The target is a DUF2441 domain-containing protein from Bacillus. The site is a patch of loops and helices where exposed nonpolar side chains lie among charged ones, and the binder is a 112-residue nanobody.

Target sequence: MDKIYHIRNTAIHNEMKQGEIIQCGQELNPFMAPYYKDDMYFSSNQAHLIRLLGYYWHFARETAFEEVRKESFPSLPSRHKCLFATSEEGLRYWIEEFNHPKYQVAEIQVAGEVFKGDASFVNGQGLSLNTVKQKAERYWNGESLDNSKIEYLIDGEVQIVKILNEKDIKQLLKLN

Starting nanobody: EVQLVESGGGLVQAGGSLRLSCVASGIFIGGFEMAWYRQPPGNERDWVATIIGSDLNYADSVKGRFTVSRDNAKNTLYLQMNSLEPEDTATYYCWDGEAKIWGQGTLVTVSS

This is the structural model for those sequences.
Amino acid sequence: MDKIYHIRNTAIHNEMKQGEIIQCGQELNPFMAPYYKDDMYFSSNQAHLIRLLGYYWHFARETAFEEVRKESFPSLPSRHKCLFATSEEGLRYWIEEFNHPKYQVAEIQVAGEVFKGDASFVNGQGLSLNTVKQKAERYWNGESLDNSKIEYLIDGEVQIVKILNEKDIKQLLKLN
Amino acid sequence: EVQLVESGGGLVQAGGSLRLSCVASGIFIGGFEMAWYRQPPGNERDWVATIIGSDLNYADSVKGRFTVSRDNAKNTLYLQMNSLEPEDTATYYCWDGEAKIWGQGTLVTVSS
């Protein structure tokens, strides 16, 4: 099995340590938790409304993906509760996509459920609910269009095997 | 046009205090990830503090001395800096984590 990596925003979350054990899959992950616990300030300012529209559109998309999973793929890890990871091939895309000024990359091992998804199906703008659900079915079926956008959804126990330093990261990004 | 504009920097004696402001225009900051970073002369940008929703996070070097906050009505992020030390001398930058944009920076010089 190829090595898999987790990327963490360490301006928000505690730094990872080698040998650390993480349990995931039981509670909402940091990607979904804000939608449930934080009230958003409302304003009629146009720039504010545009930003809120994008925010709640992402929530609606994630809800539609979870509905399809529950109906047709109930044994697969939920995007709402999983830990996200990627392959060596996907590392450049996700580091650049997240664009965190302060982060860590860790090589991990998993004792639990792992689903390999292609984030190409998650991307999109201005899509109808039917189109989003069709893309969700292809996603949950494990279709692959772009190996650089691979995401692993993990439900279970995760061990931090190695924290990559700057040299390790630069070396991996050059190979991709 | 989306902009983050920092102000409030200046020269201050060790032990003193400053409050930095970051005024956002063209984008609303309330609830979203906002952070302060600083760049000491000749060095790389270091993380200082982050606010997301109601959660506050600080670098160890500033815990207990610095406080990050925001005023949604004024669309402004603040950094209250107390007990300043010469090692706090840097250009301080505002960062919006969703829009992935930086401000222009405001210089803080702490003299011994």

Residues are numbered sequentially along each chain, without an antibody numbering scheme. All structures and binding effects described here are computed, not measured. Each trial edits the best design so far, called the baseline.

## Trial 1: F28L+F32D+W95Y

In the binder's CDR1, F28 rests against target Y41 and H48, and F32 against target M40, R51 and Y55. In CDR3, W95 meets target P101. Carrying these edits, the binder is predicted to bind far less readily. No reliable pose emerges, but shrinking one ring and replacing another with a charge probably removes important packing.

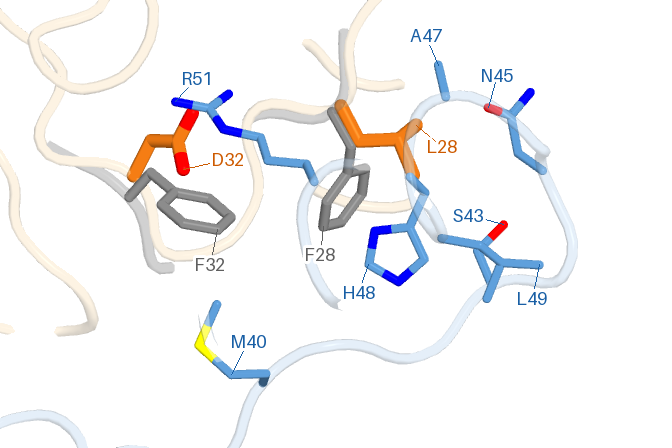
F28L and F32D, laid onto the earlier pose near target M40, H48 and R51, with old side chains gray, new ones orange and target residues blue. These views use one predicted model apiece and draw its polar contacts as dashes; a bond that most other predictions lack is treated as absent in the text.

## Trial 2: G31N+E33K

In CDR1, G31 grazes target M40, while E33 hydrogen-bonds to target N9 and lies against target I12. Once these edits are made, the binder is expected to grip far more loosely than the baseline. It cannot be placed with confidence. The charge reversal is a plausible cause, as is the loss of a flexible glycine.

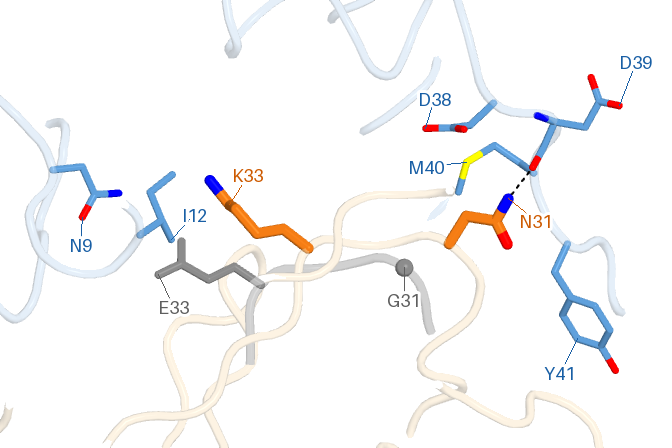
G31N and E33K near target N9, I12 and M40.

## Trial 3: I29L+F32Y

Binder I29 only brushes target R51, whereas F32 sits against target M40, R51 and Y55. Owing to these edits, the modeled complex weakens. L29 makes no lasting contact, while Y32 keeps the ring's partners and adds a hydrogen bond to the backbone of target L52. These contacts do not explain the loss, though burying a hydroxyl can cost more than its bond repays.

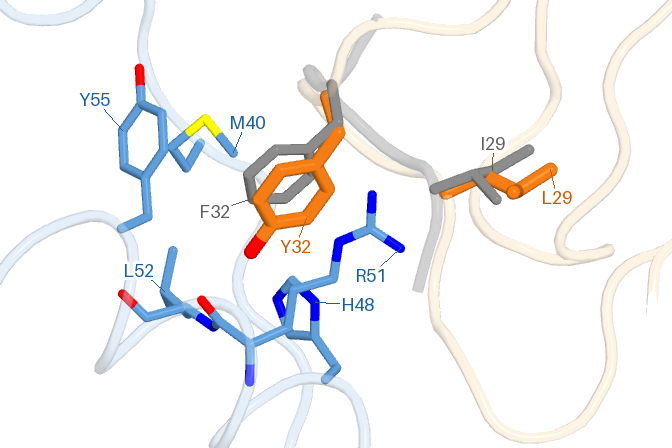
I29L and F32Y near target M40, R51, L52 and Y55.

## Trial 4: G30Y+G53L

G30 in CDR1 and G53 in CDR2 lightly touch target M40 and D38, respectively. Following these edits, the complex shows impaired predicted binding. Y30 reaches target Y41 and L53 meets target D38, but binder D55, N57 and N72 lose their contacts. A bulky residue at position 30 may shift the loops.

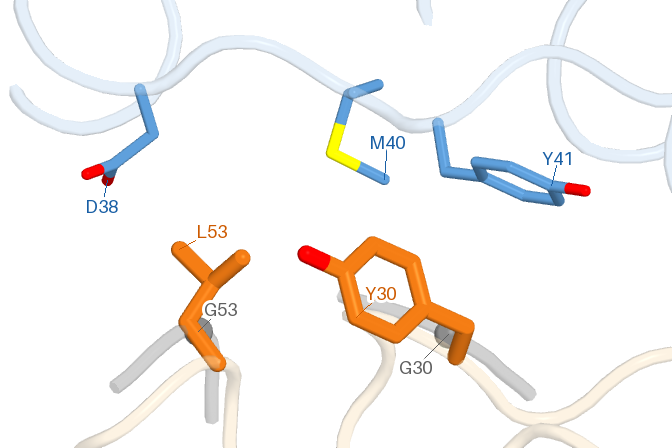
G30Y and G53L near target D38, M40 and Y41.

## Trial 5: I27F+I52Y+A99S

These positions, one in each CDR, make only glancing contacts: I27 with target A47 and R51, I52 with target I12, and A99 with target R51. Modeled together, the edits appear to enhance binding, and all three enter the baseline.

F27 lies against target R51, Y52 spans target I12 and P34, and S99 has no stable partner. Binder S54 gains a hydrogen bond to target D38, while F28 trades its backbone bond to target R51 for contact with target S43. The new rings probably cover surface that the isoleucines left open.

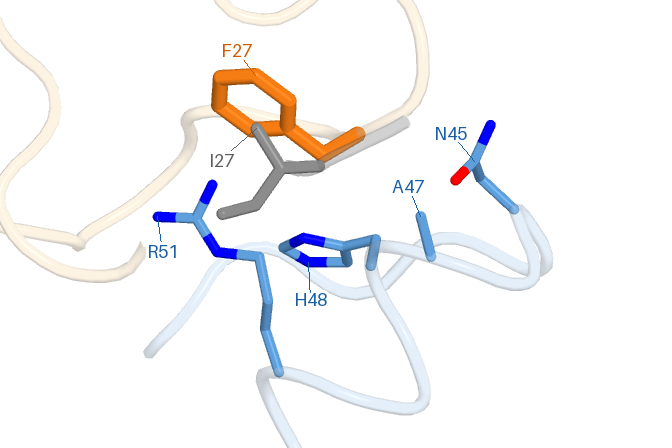
I27F near target A47, H48 and R51.

## Trial 6: F32Y+E33D+T50S

Binder F32 now nestles among target M40, H48, R51, L52 and Y55. E33 hydrogen-bonds to target H100, and T50 in CDR2 touches target A11. With these edits, the binder is predicted to bind far less readily, and its pose is uncertain. F32Y also featured in the milder loss of trial 3, so shortening E33 or T50 may add to the damage.

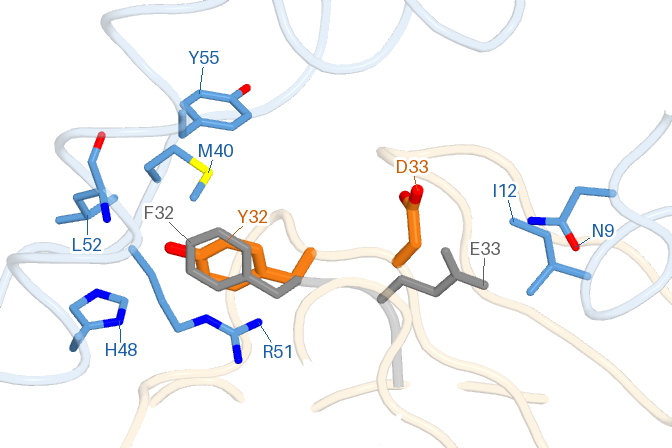
F32Y and E33D near target N9, I12, M40 and Y55.

## Trial 7: S54D+D96S

S54 in CDR2 hydrogen-bonds to target D38, and D96 in CDR3 forms a salt bridge with target R51. Once both edits are made, the predicted grip is far looser than the baseline's. No dependable pose results, but either could hurt: one puts an acid beside an acid, and the other removes the arginine's counter-charge.

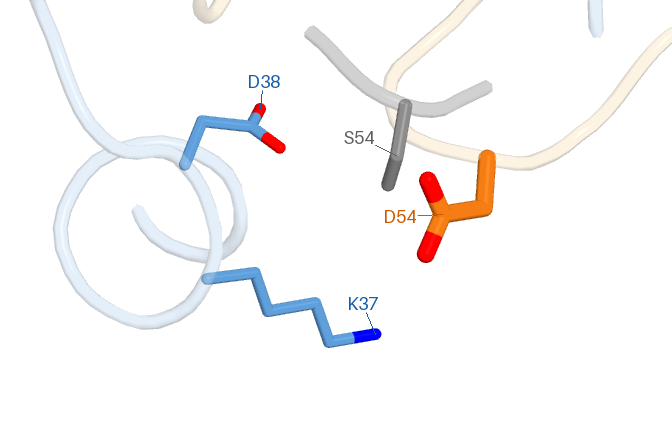
S54D near target K37 and D38.

## Trial 8: F28L+Y52E

Binder F28 contacts target Y41, S43, N45 and H48, while Y52 covers target I12 and P34. Owing to these edits, the computed complex weakens greatly and has no well-defined arrangement. Glutamate probably suits that nonpolar patch poorly, and leucine may not replace a flat ring beside the target's aromatics.

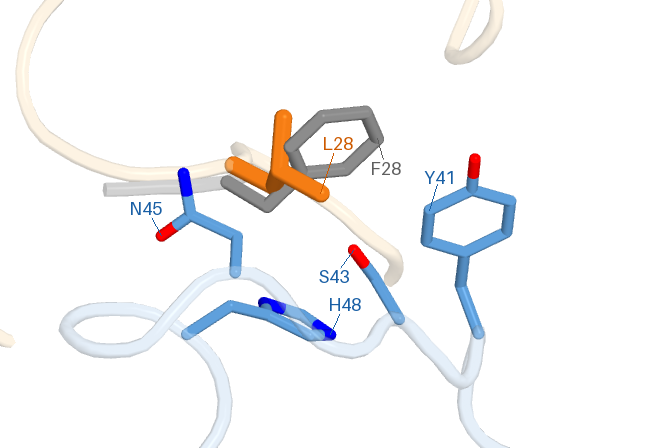
F28L near target Y41, S43, N45 and H48.

## Trial 9: F27I+Y52I+D55G

Binder F27 leans on target R51, Y52 covers target I12 and P34, and D55 forms a salt bridge with target K37. Following these edits, predicted binding is impaired. I27 still meets the arginine, but I52 merely skims target I12 and G55 has no steady partner. The result is consistent with a useful ring at position 52, although the edits cannot be separated.

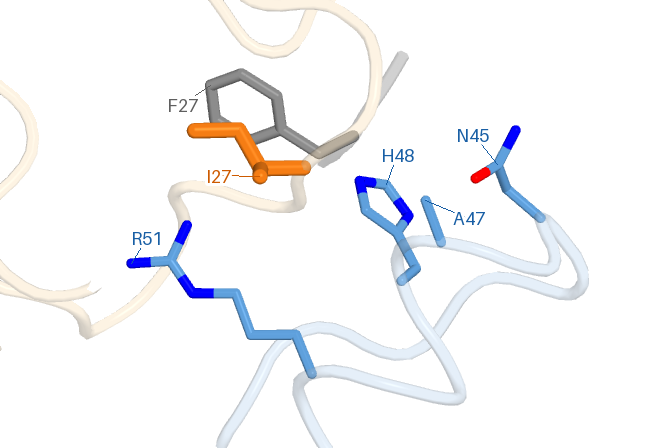
F27I near target A47, H48 and R51.

## Trial 10: F27T+N57K

Binder F27 rests on target R51, and N57 in CDR2 on target I12. This pair of edits, as modeled, appears to enhance binding and is carried forward.

T27 hydrogen-bonds to target R51, and binder F28 regains its backbone bond to that arginine. K57 keeps the contact with target I12 and bonds to the backbone of target T10 and H13. Lysine's length probably lets it reach carbonyls that asparagine cannot, though either edit could supply the gain.

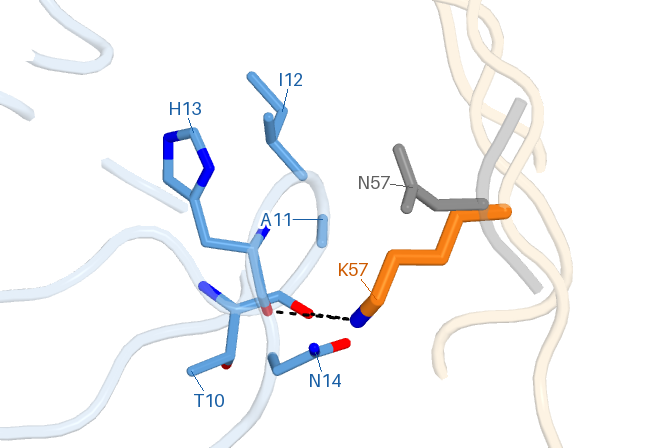
N57K near target T10, I12 and H13.

## Trial 11: F28Y+G53E+D55N

Binder F28 lies against target Y41 and H48, G53 grazes target D38, and D55 pairs with target K37. So edited, the binder is expected to bind less readily. Y28 keeps its packing but loses the backbone bond to target R51, the salt bridge disappears, and binder Y52 leaves target P34. E53 presses against target D38, so charge repulsion probably contributes.

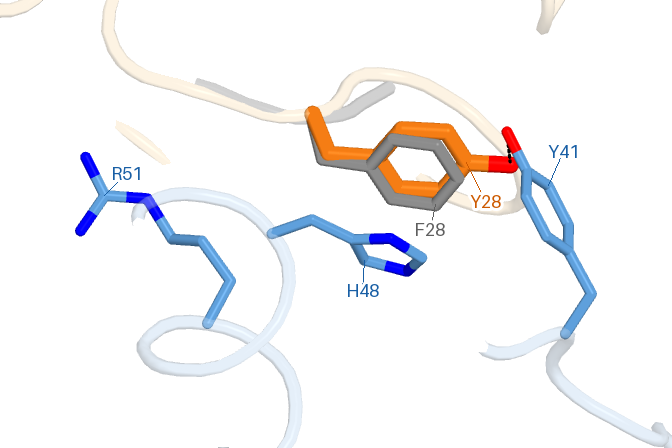
F28Y near target Y41, H48 and R51.

## Trial 12: G31Y+E33L+S99Q

Binder G31 brushes target M40, E33 bonds to target N9 and touches target I12, and S99 has no regular partner. Once these edits are made, the modeled grip is far looser than the baseline's.

Y31 gains contacts with target M40 and Y41, and Q99 with target R51. However, L33 keeps only its packing, and binder T50 and E98 lose theirs. The added contacts apparently cannot offset the missing glutamate or a disturbed CDR1.

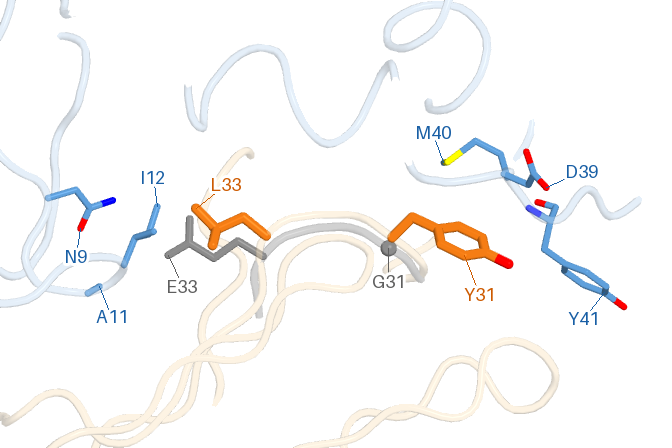
G31Y and E33L near target N9, I12, M40 and Y41.

## Trial 13: E33R+Y52L

Binder E33 and Y52 both touch target I12, the first also bonding to target N9 and the second reaching target P34. Owing to these edits, the predicted complex weakens sharply, leaving no trustworthy pose. Every variant lacking E33 fares much worse, which suggests that its length and charge matter, although it never changes alone.

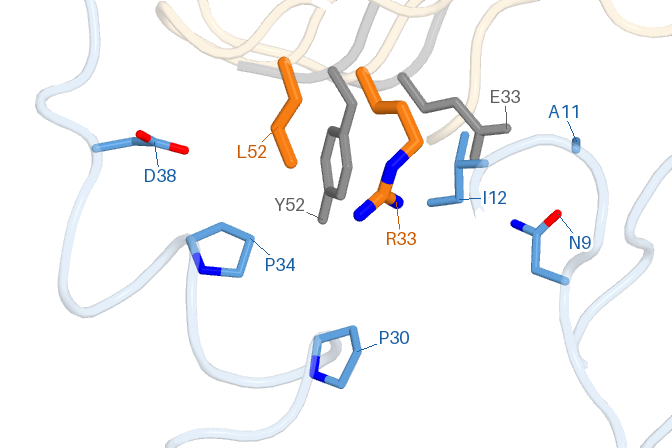
E33R and Y52L near target N9, I12 and P34.

## Trial 14: G53K+W95Y

Binder G53 scarcely reaches target D38, and W95 rests on target P101. Following these edits, predicted binding is about unchanged, and the baseline stays.

Y95 keeps the proline contact, hinting that the CDR1 edits caused the loss in trial 1. K53 lies along target D38 and M40, perhaps offsetting the loss of binder D55's salt bridge and of K57's bond to target H13.

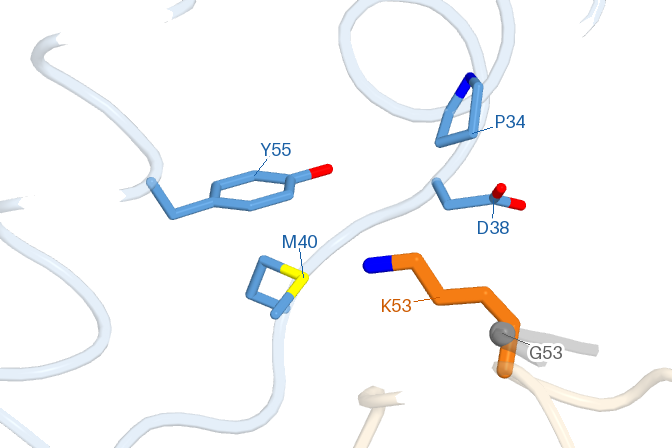
G53K near target P34, D38 and M40.

## Trial 15: G53F+S99I

Binder G53 again just touches target D38, while S99 has no consistent contact. In the model, these edits appear to enhance binding, and both are kept.

F53 spreads over target P34, D38 and M40, whereas I99 only grazes target R51. The ring's broad packing is the likelier source of the gain, which comes despite the loss of binder D55's salt bridge.

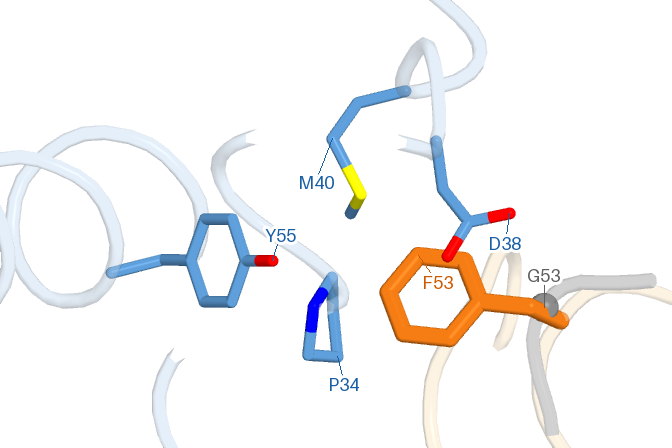
G53F near target P34, D38, M40 and Y55.

## What the target favors

The best design is I27T+I52Y+G53F+N57K+A99I relative to the start. It is predicted to bind far better, through a confidently modeled interface.

Final sequence: EVQLVESGGGLVQAGGSLRLSCVASGTFIGGFEMAWYRQPPGNERDWVATIYFSDLKYADSVKGRFTVSRDNAKNTLYLQMNSLEPEDTATYYCWDGEIKIWGQGTLVTVSS

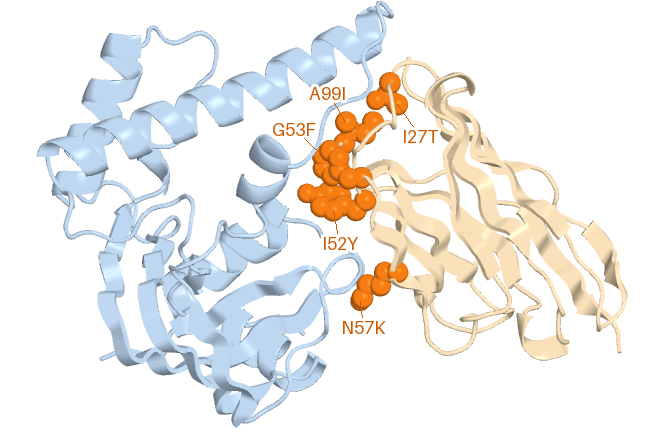
The final complex, with the target pale blue, the binder pale orange and side chains that differ from the start as orange spheres.

The predictions favor phenylalanines at binder positions 28 and 32, against target Y41 and H48 and target M40, R51 and Y55, respectively. They also favor rings at 52 and 53, covering target I12, P34 and M40. Polar contacts surround this packing: binder T27 and D96 engage target R51, E33 bonds to target N9, and K57 reaches the target's backbone. Position 95 appears to accept tryptophan or tyrosine against target P101, and binder D55's salt bridge seems dispensable.

Because the edits come in groups, these individual preferences remain inferences. With that caution, the predictions argue against placing acids near target D38, replacing binder E33 or D96, enlarging the glycines at 30 and 31, or exchanging the rings at 28, 32 and 52 for smaller or charged side chains.